A nanobody against a cyanobacterial DUF4926 protein

How does a binder cover hydrophobic side chains that lie among negative charges? That is the problem at this site on a DUF4926 domain-containing protein from Cyanophyceae, where leucines, valine and alanines share strands and loops with glutamates. Burying nonpolar surface is generally favorable, while burying a carboxylate without a partner is costly. Every structure and effect on binding described here comes from computation, not experiment.

The target sequence is: MNETIKLLDVVALTEDLPEVNLYRGQVGTIVEILAGGKAFEVEFCDPSGRTYESLGLQPEQFIVLYFAPVSRAYSSFQVNEPR

The starting nanobody is: DVQLVESGGGLVQAGGSLRVSCAASGRTFSIIVMGWFRQAPGKEREFVAAILGFDDKTYYADSVKGRFTISRDSAKNTVYLQMNSLKPEDTAVYYCAAAPYSSRRKLYRQGIYNYWGQGTQVTVSS

Here is the predicted structure of the unmutated complex.
């Protein structure tokens, strides 16, 4: 597992943060890398794209999301032309 | 669980100096910001200073800027507040606070902090 958290990664909270009205599963975007990759500024936007919260979080407080399906790798070629 | 214990409060003459400390224990791996608030009799608790636990960036209320210095000893999970040039209006109970996240826009607000100490009294005489 060699996942590197990068700018603009989309993430979801893995814990509730009720003091700032954020809850597990809420989705945000990495907008700044802090402390040499030990912490990250995460921006939470509503469906219209308006930021409603921005927090510095540790990697243990979120997971990186992947929205698109992973493409199958083609086996040796004989076969694997685009579909 | 995180426990915060303040120490170092006392009586000091105006113009003097005092250092208070806040030791964190328990599950401290989740703390990203630690800070100090104070409450004088009959007043609301107010922000004093904060330090981010991962890059040592510091923040101060305007009323203490240039006189107070917040610092951290990460090996001991301890935060210090060095208070110089003390004035009678600095008299208050000083509370240590911590949160497992930071908000640059909201770190001045007591409502974002999850963990609090019991407070230490600082009294500055005229």
């Amino acid at each position: 597992m060699n996942e590197t958290i990068k700018l603009l990664d989309v993430v979801a909270l893995t814990e509730d943060l009720p003091e700032v009205n954020l809850y597990r599963g809420q989705v945000g975007t990495i907008v700044e890398i802090l402390a040499g990759g030990k912490a990250f500024e995460v921006e939470f936007c509503d469906p219209s794209g308006r930021t409603y919260e921005s927090l510095g979080l540790q990697p243990e407080q979120f997971i990186v999301l992947y929205f698109a399906p992973v493409s199958r790798a083609y086996s040796s070629f004989q076969v694997n032309e685009p579909r | 669980d995180v426990q915060l214990v303040e120490s170092g409060g006392g009586l000091v003459q105006a113009g003097g100096s005092l250092r208070v400390s806040c030791a964190a224990s328990g599950r401290t791996f989740s703390i990203i910001v630690m800070g100090w608030f104070r409450q004088a009799p009959g007043k609301e608790r107010e922000f004093v200073a904060a330090i981010l636990g991962f890059d040592d960036k510091t923040y101060y209320a305007d009323s203490v800027k240039g006189r107070f210095t917040i610092s951290r000893d990460s090996a001991k999970n301890t935060v210090y507040l060095q208070m110089n040039s003390l004035k009678p209006e600095d008299t208050a109970v000083y509370y240590c606070a911590a949160a497992p996240y930071s908000s640059r826009r909201k770190l001045y607000r007591q409502g974002i902090y999850n963990y609090w100490g019991q407070g230490t009294q600082v009294t500055v005489s005229s």

Numbering is sequential along each chain, with no antibody scheme. Replacements are always in the binder, and each variant is compared with the parent sequence, the best design so far.

1. Under Pro100Tyr + Ile112Val, predicted binding to the target is worse. In the parent's CDR3, the Pro100 backbone hydrogen-bonds to target Gln61, and Ile112 rests against target Val20. The variant cannot be placed reliably, so we cannot tell whether exchanging rigid proline for a bulky ring or shortening the isoleucine is responsible.

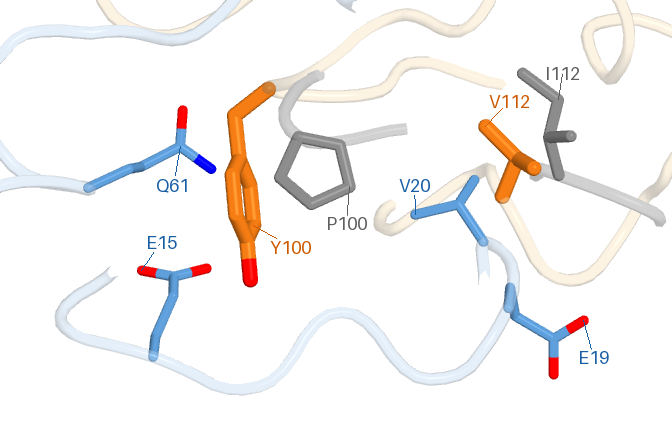
Pro100Tyr + Ile112Val is shown with old side chains in gray, new ones in orange, and target Glu15, Glu19, Val20 and Gln61 in blue. In every panel, a dashed line is a polar contact in that particular model; the text counts only contacts that most of the models share.

2. So, Tyr101Lys + Ser102Leu versus the parent sequence: the variant is predicted to bind far more weakly. In CDR3, Tyr101 covers target Leu17, Val20 and Leu55, while Ser102 pairs its backbone with target Gly56. No dependable pose emerges, but a charged lysine plausibly suits that nonpolar patch poorly.

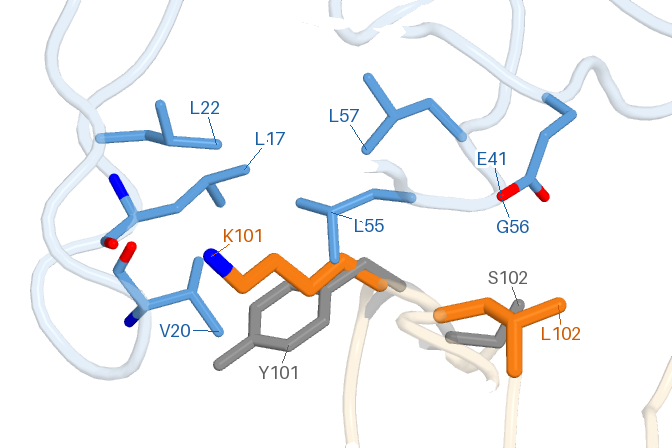
Tyr101Lys + Ser102Leu is overlaid on the parent's pose near target Leu17, Val20, Leu55 and Gly56.

3. For the Phe29His + Ile31Leu + Arg104Val variant, computed affinity declines. In the parent's CDR1, the Phe29 backbone bonds to target Gln58, which Ile31 only grazes, and Arg104 in CDR3 forms a salt bridge with target Glu32. Valine cannot supply that charge, a possible cause, although the new arrangement is uncertain.

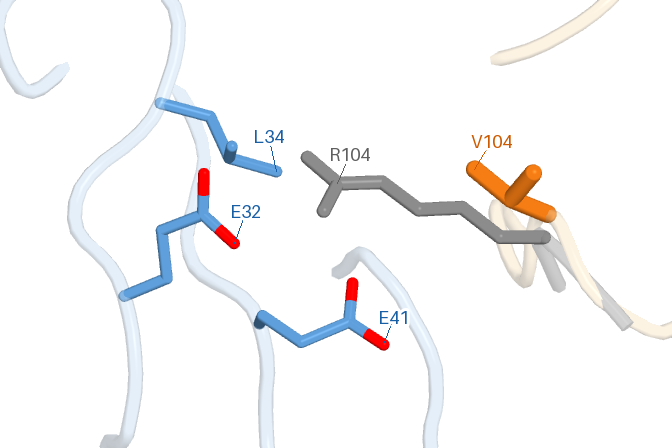
Arg104Val is overlaid on the parent's pose beside target Glu32, Leu34 and Glu41.

4. Relative to the parent sequence, Ile32Tyr + Phe54Trp is expected to bind worse. Ile32 in CDR1 lies against target Leu57 and Gln58, and Phe54 in CDR2 against target Leu34, Ala35 and Ala39. Enlarging both may crowd the interface, but there is no trustworthy pose in which to check.

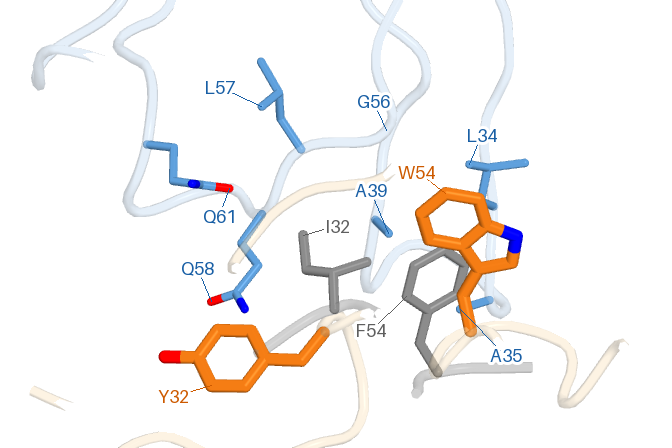
Ile32Tyr + Phe54Trp appears with target Leu34, Ala35, Ala39, Leu57 and Gln58.

5. Under Phe54Trp + Ser102Tyr, predicted binding is essentially unaffected. Trp54 leaves target Ala35 and reaches Gly56 and Gln58, while Tyr102 keeps its backbone bond and meets target Leu34 and Glu41. The nanobody shifts, gaining contacts that include a salt bridge from its Lys57 to target Glu32, but losing its Ile32 packing and the Pro100 bond. Gains and losses seem to cancel, and the starting design remains the parent.

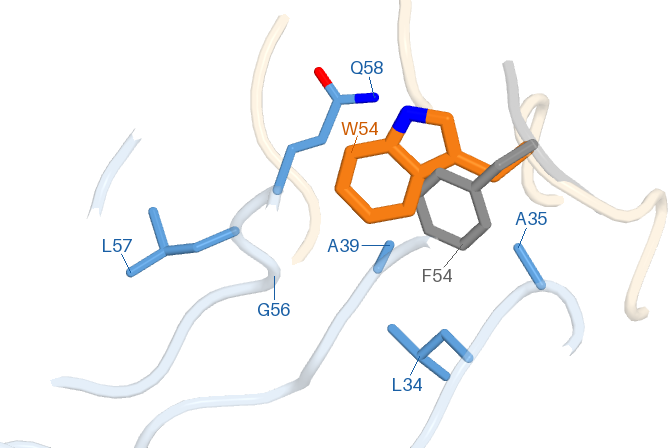
Phe54Trp is drawn with target Leu34, Ala35, Ala39, Gly56 and Gln58.

6. Now Ile32Tyr + Ser103Tyr + Lys106Arg versus the parent sequence: modelled binding is weaker. In the parent's CDR3, Ser103 skims target Glu53, Ser54 and Leu55, and Lys106 pairs with the charge of Glu53. The variant's placement is unresolved. Both variants with Tyr32 have lost ground, which hints at limited room beside target Leu57 without isolating the cause.

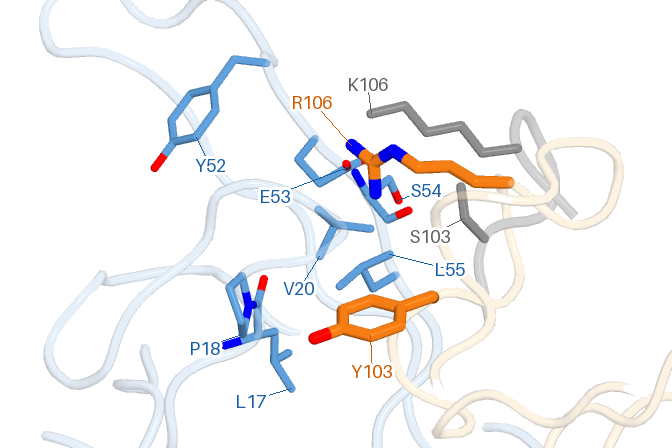
Ser103Tyr + Lys106Arg is superimposed on the parent's pose near target Glu53, Ser54 and Leu55.

7. For the Phe29Ser + Phe54Tyr variant, predicted affinity improves greatly. Position 29 bonds to target Gln58 through its backbone, which serine does too, and Tyr54 keeps a ring against target Leu34, Ala35 and Ala39. These unchanged contacts do not explain the gain, and neither replacement can take sole credit. Both are carried forward.

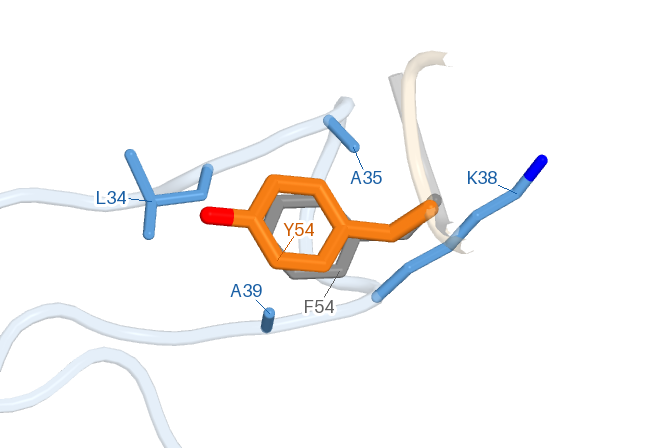
Phe54Tyr is shown beside target Leu34, Ala35, Lys38 and Ala39.

8. Relative to the new parent sequence, Pro100Arg + Tyr101Phe is expected to bind better. Arg100 retains the backbone bond to target Gln61, adds salt bridges to Glu15 and Glu19, and bonds to the Asp16 backbone. Phe101 still covers the hydrophobic patch and also meets target Glu19. Charge pairing, a less polar ring or both may outweigh the loss of the binder's Ser30 bond to target Gln58 and its Ile112 packing. Both replacements are kept.

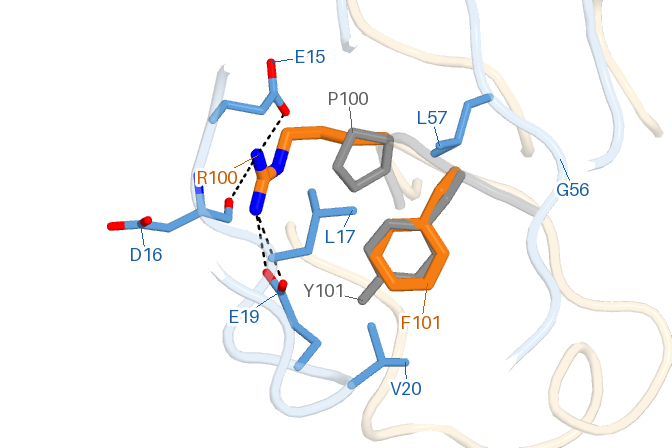
Pro100Arg + Tyr101Phe appears with target Glu15, Asp16, Leu17, Glu19 and Val20.

9. Under Phe101Tyr + Gly111Glu, predicted binding is far worse. Tyr101 stays on target Leu17, Val20 and Leu55 but loses Glu19, which position 111 in CDR3 only brushes before and after. The contacts change little for so large a drop. A hydroxyl in nonpolar surroundings and repulsion between glutamates are both candidates.

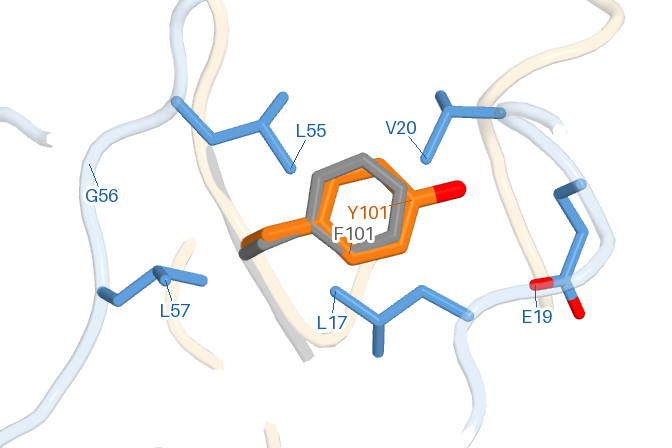
Phe101Tyr is drawn with target Leu17, Glu19, Val20 and Leu55.

10. So, Arg100Thr + Phe101Trp versus the parent sequence: computed binding is much weaker. Thr100 keeps only the backbone bond to target Gln61, and Trp101 loses target Leu55, although binder Ser30 regains its bond to Gln58. The cost could lie in the missing salt bridges or in an indole that fits the patch poorly.

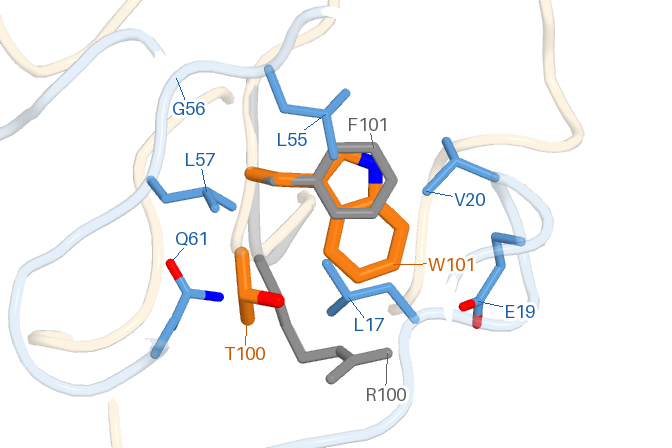
Arg100Thr + Phe101Trp is shown near target Leu17, Glu19, Val20, Leu55 and Gln61.

11. For the Tyr54Phe + Arg100Pro + Phe101Tyr variant, predicted affinity declines sharply. Phe54 trades target Leu34 for Lys38, Pro100 gives up the salt bridges, and Tyr101 loses target Glu19, while binder Ile112 and Asn114 recover their packing. Only Ser29 now differs from the start, so that serine alone cannot account for the progress.

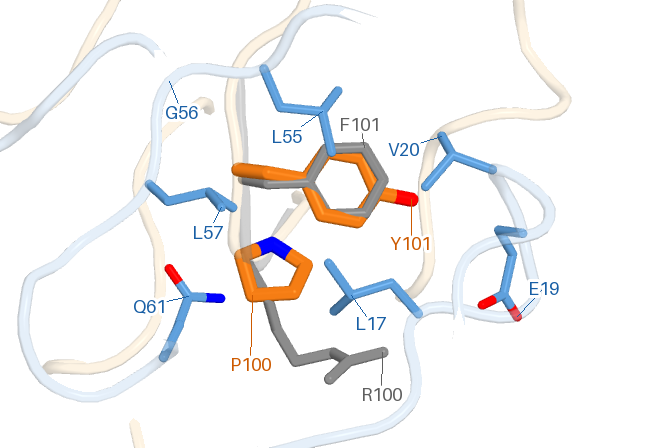
Arg100Pro + Phe101Tyr appears with target Leu17, Glu19, Val20, Leu55 and Gln61.

12. Relative to the parent sequence, Ile32Leu + Arg100Thr + Asn114Gln is expected to bind better. Leu32 stays against target Leu57 and Gln58. Thr100 forfeits the salt bridges but adds a side-chain hydrogen bond to target Gln61, and the binder's Ser30 bond returns. In CDR3, the longer Gln114 lies against target Glu19 while keeping the hydrogen bond to it. All three are carried forward. Arginine is thus dispensable here, which points toward tryptophan as the trouble in variant 10.

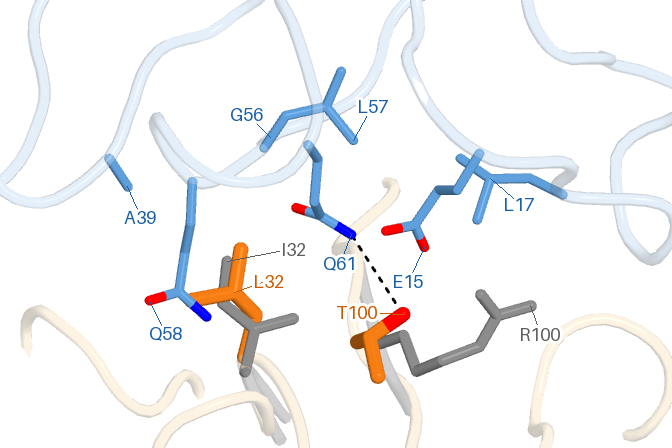
Ile32Leu + Arg100Thr is drawn with target Glu15, Leu57, Gln58 and Gln61.

13. Under Leu32Asn + Gly111Asp + Ile112Val, modelled binding is worse. Asn32 exchanges packing against target Leu57 and Gln58 for a hydrogen bond to the Gly56 backbone, perhaps too little return for stripping water from an amide. Positions 111 and 112 remain marginal contacts, though Asp111 again puts an acid near target Glu19.

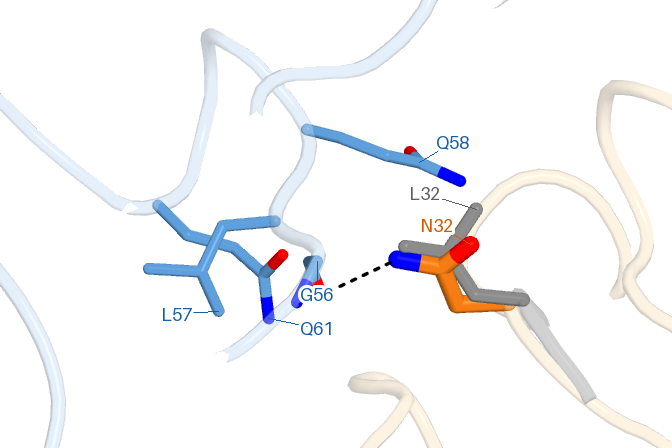
Leu32Asn is shown beside target Gly56, Leu57, Gln58 and Gln61.

14. Now Leu32His + Thr100Gly + Ser103Ala versus the parent sequence: predicted binding is far weaker. His32 keeps the packing and adds hydrogen bonds to target Gly56, Gln58 and Gln61, and binder Arg104 gains a salt bridge to target Glu41. The Thr100 side-chain bond and the Ser30 bond disappear, while Ala103 stays peripheral. Burying a polar ring or loosening CDR3 with glycine may cost more than the new bonds repay.

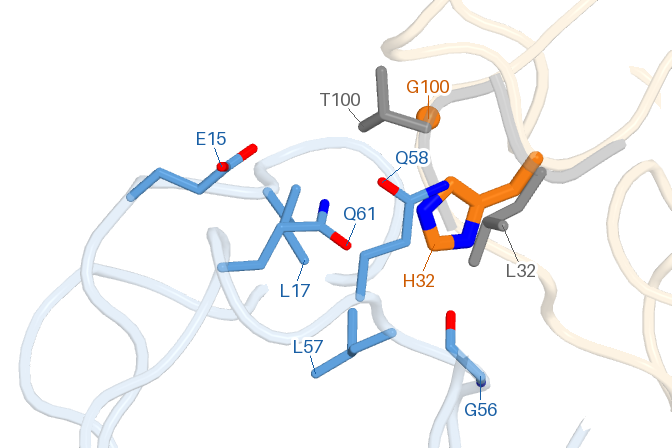
Leu32His + Thr100Gly appears with target Gly56, Leu57, Gln58 and Gln61.

15. For the Tyr54Ser + Ser102Gly variant, computed affinity declines. Ser54 still touches target Leu34 and gains a backbone bond to Ala35, but no longer covers Ala35 and Ala39. Gly102 preserves the pairing with target Gly56. Lost aromatic surface is a reasonable explanation, possibly compounded by glycine's flexibility.

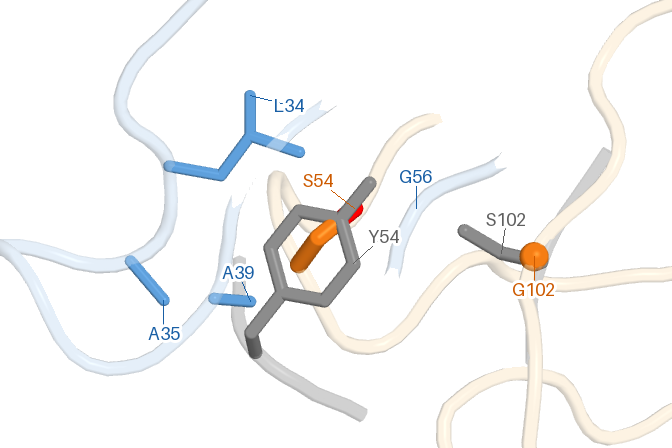
Tyr54Ser + Ser102Gly is drawn with target Leu34, Ala35, Ala39 and Gly56.

16. Relative to the parent sequence, Thr100Asn + Ile112Asn is expected to bind worse. The Asn100 side chain bonds to target Glu15 instead of Gln61, and Asn112 only grazes target Val20. Binder Gln114 loses its hydrogen bond to Glu19, and the added bridge from Arg104 to target Glu41 apparently fails to compensate.

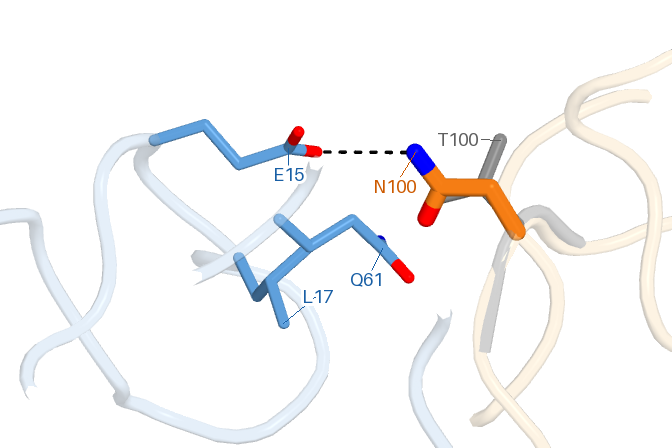
Thr100Asn is shown near target Glu15, Leu17 and Gln61.

17. Under Gly111Gln + Ile112Tyr, predicted binding is worse. Gln111, like glycine, scarcely reaches target Glu19, while Tyr112 turns a glancing contact with target Val20 into packing. The contacts do not explain the loss; this part of the loop may simply accommodate bulk poorly.

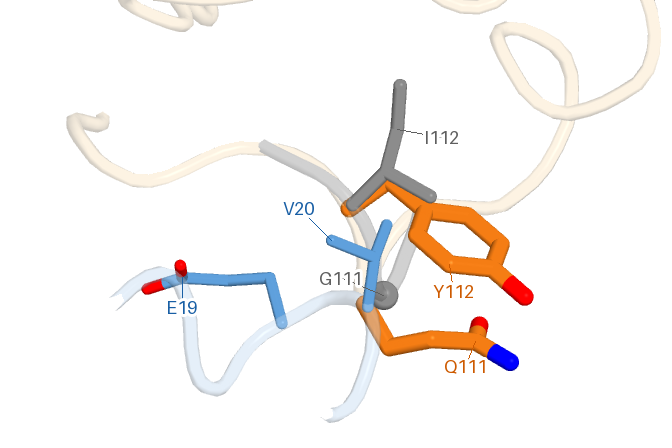
Gly111Gln + Ile112Tyr appears beside target Glu19 and Val20.

The best design is variant 12, predicted to bind far better than the start. It carries Phe29Ser + Ile32Leu + Phe54Tyr + Pro100Thr + Tyr101Phe + Asn114Gln, and its interface is modelled with confidence.

Its sequence is: DVQLVESGGGLVQAGGSLRVSCAASGRTSSILVMGWFRQAPGKEREFVAAILGYDDKTYYADSVKGRFTISRDSAKNTVYLQMNSLKPEDTAVYYCAAATFSSRRKLYRQGIYQYWGQGTQVTVSS

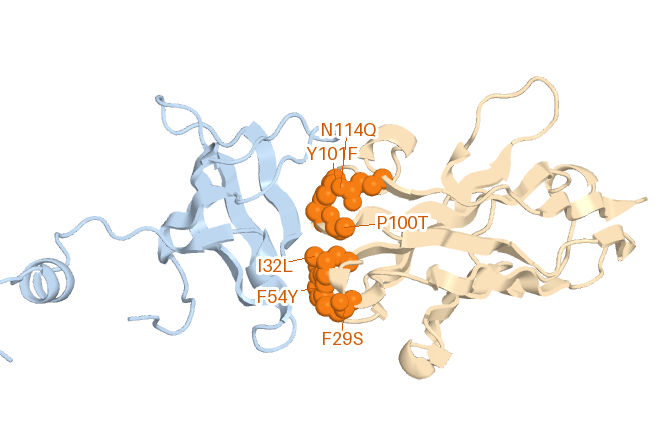
The final complex shows the target in pale blue and the binder in pale orange, with side chains that differ from the start as orange spheres.

What does this target want? Since replacements always come in groups, each preference is an inference. The predictions favor three packing anchors on the binder: phenylalanine at 101 over target Leu17, Val20 and Leu55; an aromatic ring, preferably tyrosine, at 54 over Leu34, Ala35 and Ala39; and an aliphatic side chain such as leucine at 32 against Leu57 and Gln58.

Around these, they favor polar partners: threonine at 100 for target Gln61, glutamine at 114 for Glu19, and positive charges at 104 and 106 for Glu32 and Glu53. Binder positions 29, 30 and 102 bond through their backbones, and serine suffices there.

The predictions disfavor variants with lysine, tryptophan or a restored tyrosine at 101, polar or aromatic residues at 32, a small residue at 54, glycine at 100 or 102, or acids at 111. No variant that alters Gly111 or Ile112 comes out ahead, and extra contacts alone do not ensure better predicted binding.